Shaping a minibinder against an IrrE N-terminal-like protein

The starting design is a helical, 94-residue minibinder against an IrrE N-terminal-like domain-containing protein from Methylophaga. All structures and binding outcomes here are predicted, not measured.

Target, possibly one domain of the protein: MDVLLQSLLVWALTLTGYDDPGYLPKIEAVSHETLAIKLCDSDYCTAVAYYDSQTETIFYDNRMDLKTNDGARGFLLHEMVHFLQDKNAEIKPEDMDCQSRIAIEHEAYRVQQFFLKEHQKDTFQIDMAVAVLPSLCAEEGETVK

Starting binder: MSLLLYDLFRRARNNRKLAKSIIDFLKDNYGIDLDIEDLDDDLTAEELLERIYEGVQEIDPRDYSKEQQKIIEKLRKVLEAEGDYDKYIELINQ

The binder's N-terminus hydrogen-bonds to target Glu79, His82 and Tyr109. Its first, second and fourth helices cover a largely hydrophobic target surface around Phe124, Met128 and Val132, while its fifth lies along target Asp61 to Asp65 and reaches Phe75. Each mutant is built on and compared with the reference, the best design so far.

Problem. Is the K74H/Y85H mutant a predicted improvement over the reference for binding the target?

Solution. No, it is a step backward. Binder His85 hydrogen-bonds to target His32, Asp61 and Arg63 but packs less widely than tyrosine. Replacing binder Lys74 removes a salt bridge to target Asp122, a plausible cost, though either substitution could be responsible.

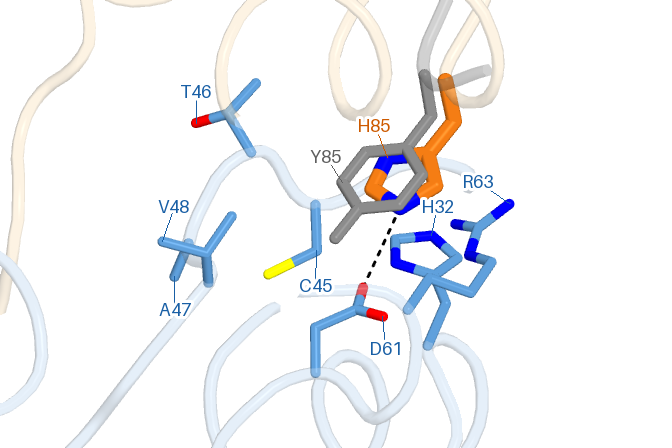
Y85H, old side chain gray and new orange, with target His32, Asp61 and Arg63 in blue. Each close-up shows one of several predicted models, with close polar atoms joined by dashes; the text counts only contacts that most of the models share.

Problem. Assume I22V/I92V is introduced. Is binding predicted to drop?

Solution. No, it is predicted to rise, and this mutant becomes the reference. In the binder's fifth helix, Val92 keeps target Ala72 and Phe75, adds Val48, and forms a backbone hydrogen bond with Ala72. The smaller side chain may let the helix settle closer. Binder Val22 only grazes the target, but could also contribute.

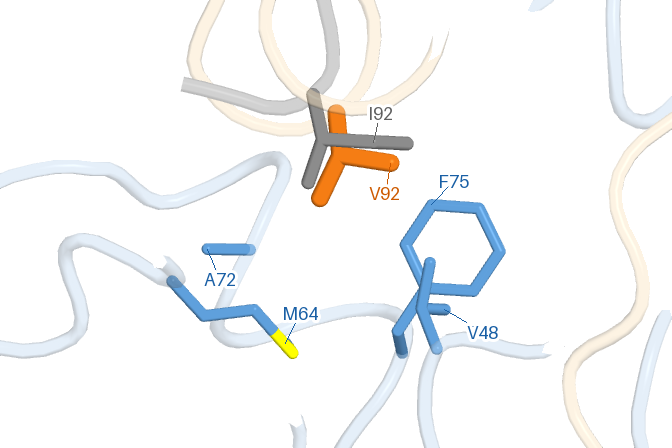
I92V with target Val48, Ala72 and Phe75.

Problem. Explain whether F25H/Y85K gains or loses predicted affinity compared with the reference.

Solution. Neither; predicted affinity is conserved. Binder His25 gives up target Phe124 but retains Asp127, Met128 and Ala131. Binder Lys85 loses tyrosine's hydrogen bond to target Asp61, while new contacts with Tyr44 and Arg63 may compensate.

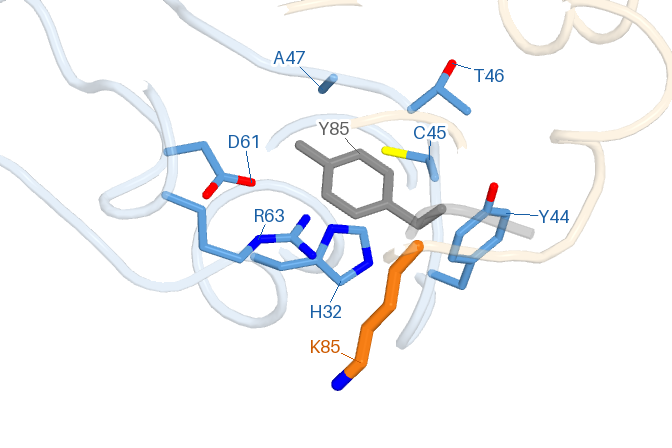
Y85K with target His32, Tyr44, Asp61 and Arg63.

Problem. If S2T/K74P goes into the binder, is the modelled complex more or less stable?

Solution. Less stable. Binder Thr2 rests against target Phe75 and Tyr109, where serine made only glancing contacts nearby. Binder Pro74 keeps target Phe124 but loses the Asp122 salt bridge. Lacking a backbone NH, proline may also disturb the fourth helix.

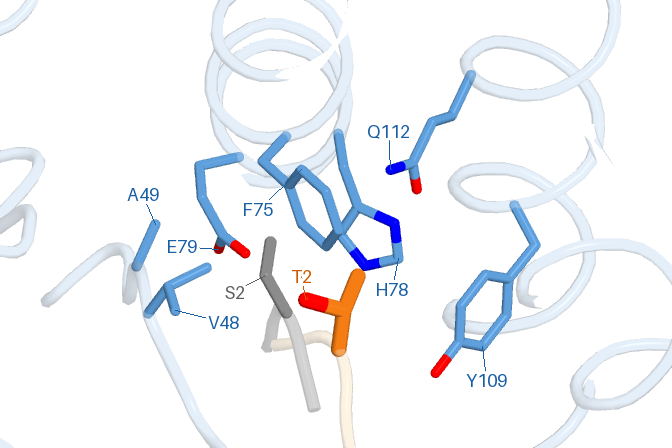
S2T with target Phe75 and Tyr109.

Problem. Does A12T/K74W bring about stronger predicted binding than the reference?

Solution. No, predicted binding weakens. Binder loop position 12 remains marginal to the interface. Binder Trp74 spreads across target Phe124, Gln125 and Met128, but the Asp122 salt bridge disappears, and binder Phe25 and Leu75 lose target Phe124. The bulky ring may crowd its neighbours.

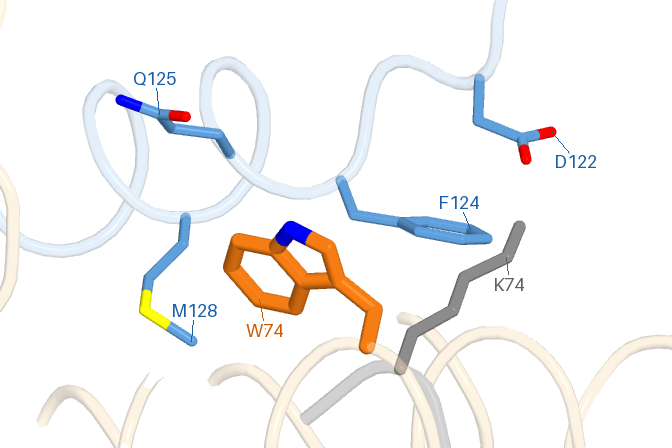
K74W with target Asp122, Phe124, Gln125 and Met128.

Problem. Is L18T/Y85F expected to improve on the reference's binding?

Solution. No, it is on par. Binder Thr18 trades hydrophobic contact with target Val132 for a hydrogen bond to Ser135. Binder Phe85 cannot hydrogen-bond to target Asp61 through its ring, but adds contacts with Thr46, Val48 and Arg63. These exchanges may balance.

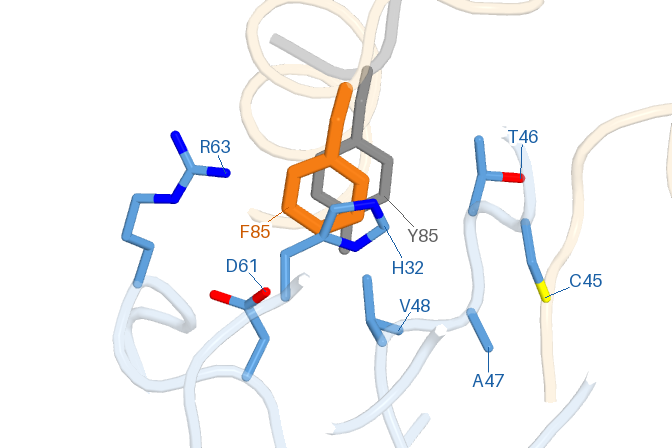
Y85F with target Thr46, Val48, Asp61 and Arg63.

Problem. Assume L5M/L75A is introduced. Is binding predicted to drop?

Solution. Yes, it is predicted to drop. Binder Met5 keeps target Met128 and adds Gln125. Shortening binder Leu75 to alanine preserves contact with target Phe124 but loses Met128, perhaps leaving this hydrophobic surface less well covered.

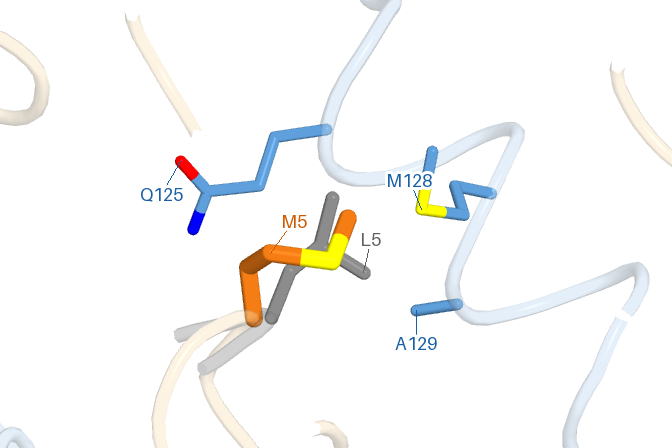
L5M with target Gln125 and Met128.

Problem. Explain whether L5V/I71R gains or loses computed affinity.

Solution. It loses a great deal. Binder Val5 still meets target Met128. In the fourth helix, binder Arg71 exchanges isoleucine's contact with target Phe124 for a salt bridge to Asp122, and both binder termini lose hydrogen bonds. Charge pairing may be a poor replacement for hydrophobic contact here, although the substitutions are not separated.

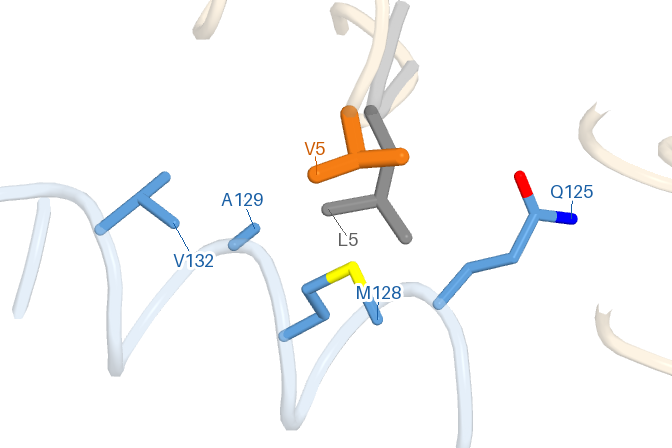
L5V with target Met128, Ala129 and Val132.

Problem. With L5Y/L18E in the binder, is the predicted complex more or less stable?

Solution. Less stable. Binder Tyr5 leaves target Met128 and only brushes Gln125, while binder Glu18 shifts from target Val132 to Ser135. Both leucines' hydrophobic contacts with this target helix disappear, which probably explains the decline.

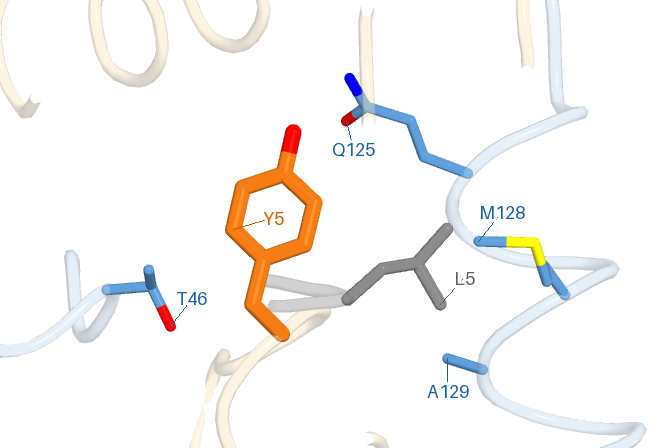
L5Y with target Gln125 and Met128.

Problem. Does F25N/I89F produce stronger modelled binding?

Solution. No; it matches the reference. Binder Asn25 keeps target Met128 and Ala131 but loses Phe124 and Asp127, again suggesting that phenylalanine is dispensable here. Binder Phe89 meets target Asp61, Arg63 and Met64, just as isoleucine does.

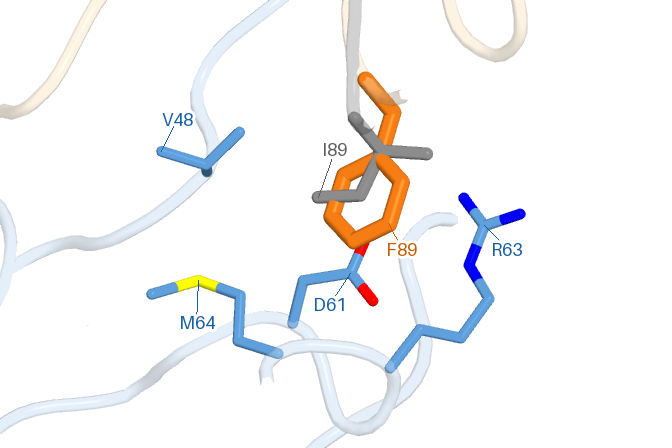
I89F with target Asp61, Arg63 and Met64.

Problem. Is L5A/F9Q a predicted improvement in binding?

Solution. No, it is on par. Binder Ala5 no longer reaches target Met128, while binder Gln9 hydrogen-bonds to the backbone of target Tyr44, where phenylalanine has no lasting contact. That bond may offset the loss, or binder Leu5 may simply not be essential.

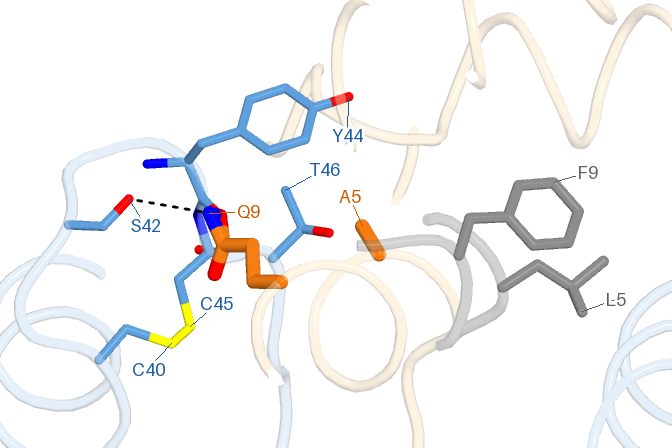
L5A/F9Q, with the old binder laid onto the new pose, near target Tyr44 and Thr46.

Problem. Assume K17A/N93Q is introduced. Is binding predicted to drop?

Solution. No, it is predicted to rise, and this mutant becomes the reference. Binder Gln93 preserves asparagine's hydrogen bonds to the backbone of target Arg63 and Asp65, while its longer side chain shifts packing from Asp65 to Asn69 and Ala72. Binder Ala17 only skims the target, but nearby binder Asn14 gains hydrogen bonds to the backbone of target Glu139 and Glu142. Either region could supply the benefit.

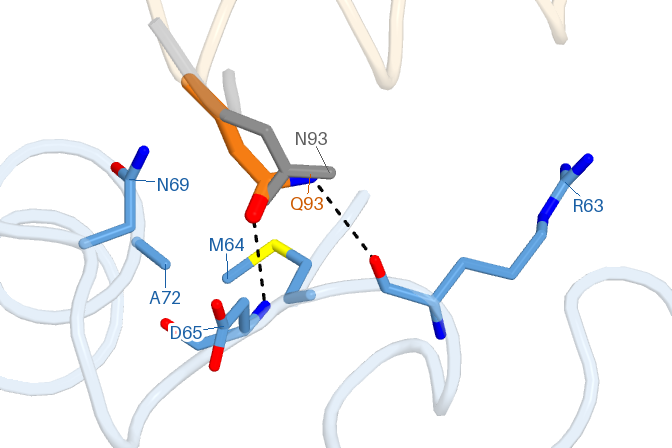
N93Q with target Arg63, Asp65, Asn69 and Ala72.

Problem. Explain whether R16K/S21A gains or loses predicted affinity.

Solution. Neither; it is conserved. In the binder's second helix, Lys16 brushes target Val144 as arginine does, and binder Ala21 retains serine's contact with target Val132. The hydroxyl appears unnecessary.

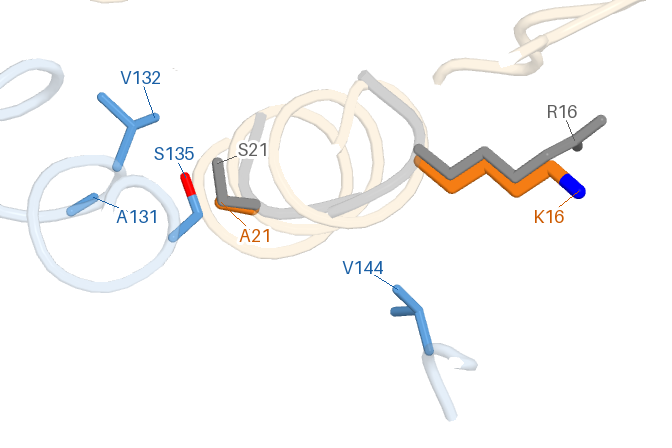
R16K/S21A with target Val132 and Val144.

Problem. If R10Y/S21A goes into the binder, is the modelled complex more or less stable?

Solution. About equally stable. Binder Arg10 only grazes target Ser42, so little seems lost when tyrosine finds no consistent partner. Binder Ala21 again maintains contact with target Val132.

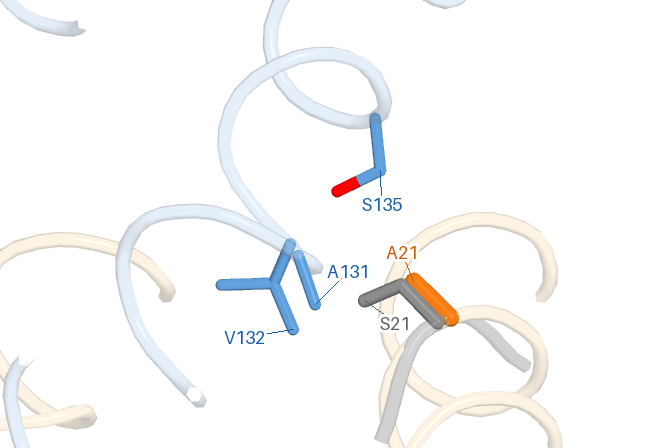
S21A with target Ala131, Val132 and Ser135.

Problem. Does I71W/Q93L bring about stronger predicted binding?

Solution. No, predicted binding weakens. Binder Trp71 still meets target Phe124, though binder Leu75 loses target Met128. Binder Leu93 stays against target Met64 and Ala72 but has no side-chain amide to bond with the backbone of Arg63 and Asp65. Those missing bonds are a likely cost, and tryptophan's bulk may be another.

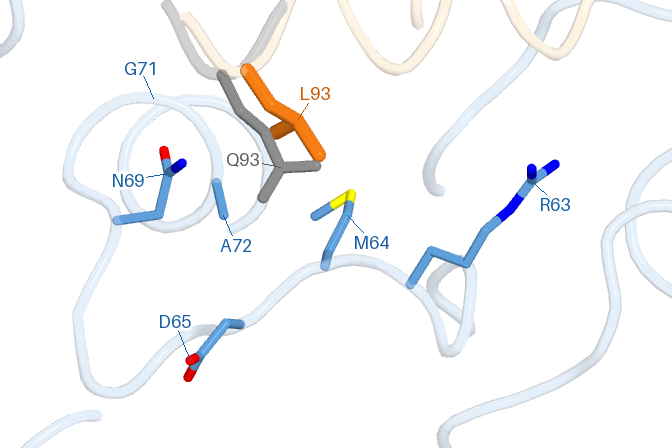
Q93L with target Arg63, Met64, Asp65 and Ala72.

Problem. Is S2P/Y6M expected to bind better than the reference?

Solution. No, it is on par. Binder Pro2 lies against target Ala47 and Phe75 but forfeits serine's hydrogen bonds to Val48, Ala49 and Glu79. Binder Met6 loses target Thr46 and scarcely reaches Tyr44. The contacts do not explain why these losses are tolerated.

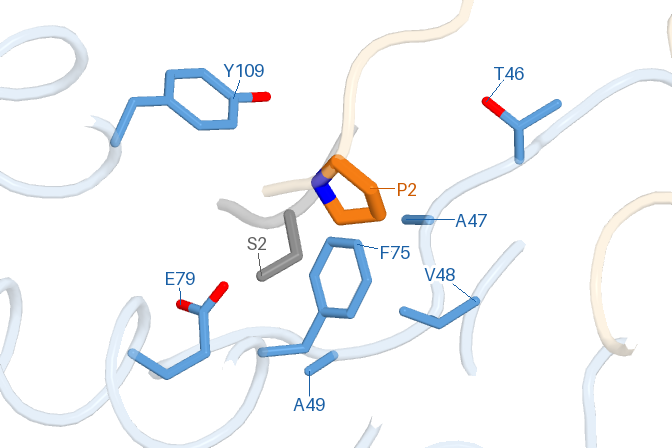
S2P with target Ala47, Phe75 and Glu79.

Problem. Assume Y6M/V78M is introduced. Is binding predicted to drop?

Solution. No, it is predicted to stay level. Binder Met6 keeps target Tyr44 but loses Thr46. Binder Met78 adds target Met128 to valine's contacts with Phe124 and Gln125, while binder Leu75 loses that same methionine, suggesting that packing is merely redistributed.

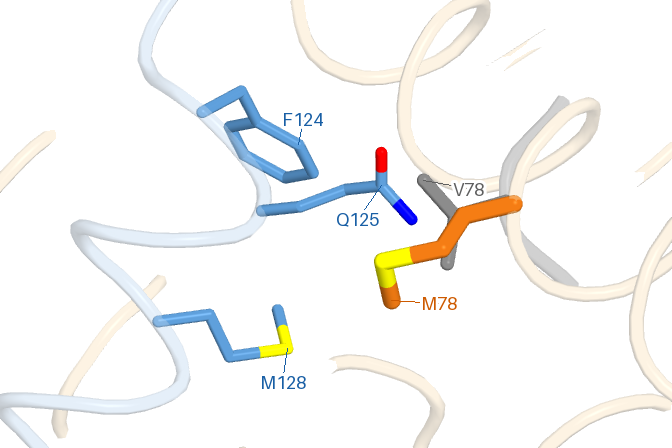
V78M with target Phe124, Gln125 and Met128.

Problem. Explain whether K20E/A81M gains or loses computed affinity.

Solution. It loses heavily. Binder Lys20 lies against target Val144 and Lys145, whereas neither Glu20 nor Met81 in the binder holds a contact. Binder Asn14 also loses its bonds to target Glu139 and Glu142. The charge reversal may repel this glutamate-rich tail, though A81M could share the blame.

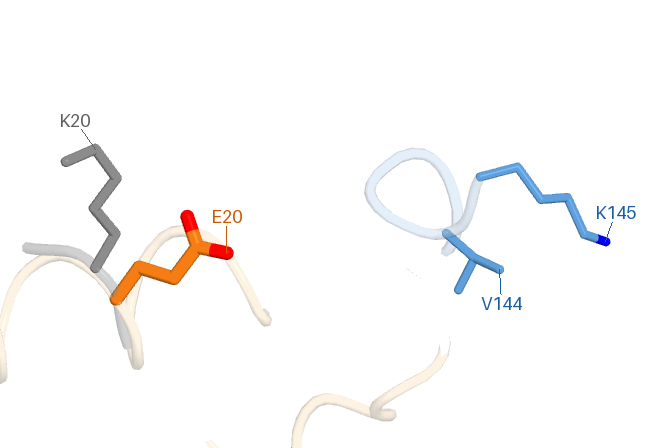
K20E with target Val144 and Lys145.

The best design overall carries K17A/I22V/I92V/N93Q. It is predicted to bind better than the start, with a confidently modelled interface.

Final binder: MSLLLYDLFRRARNNRALAKSVIDFLKDNYGIDLDIEDLDDDLTAEELLERIYEGVQEIDPRDYSKEQQKIIEKLRKVLEAEGDYDKYIELVQQ

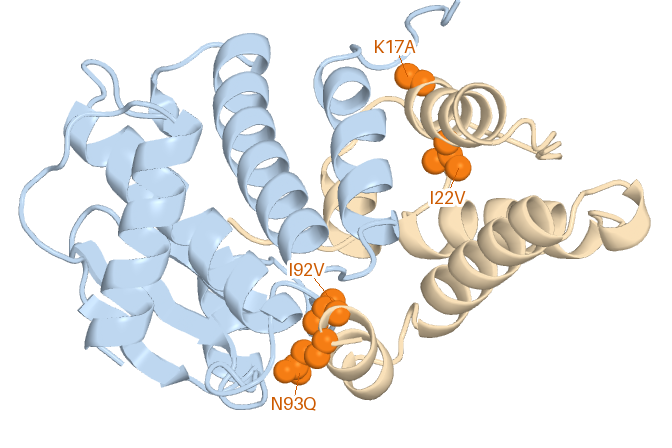
The final complex, target pale blue and binder pale orange, with side chains that differ from the start as orange spheres.

The predictions favor hydrophobic cover for target Phe124 and Met128, supplied by binder Ile71 and Leu75, with binder Lys74 pairing with target Asp122 alongside. In the binder's fifth helix, they favor compact Val92 beside target Phe75 and an amide at binder position 93 to bond with the target backbone. They also favor keeping binder Asn14 and Lys20 against the target's acidic tail. Because substitutions come in pairs, these assignments remain inferences.

Binder positions 6, 21 and 25 appear tolerant, and position 85 accepts phenylalanine or lysine. The predictions argue against removing the charge at binder position 74, placing arginine or tryptophan at 71, trimming 75 to alanine, losing the amide at 93, or introducing glutamate at 18 or 20.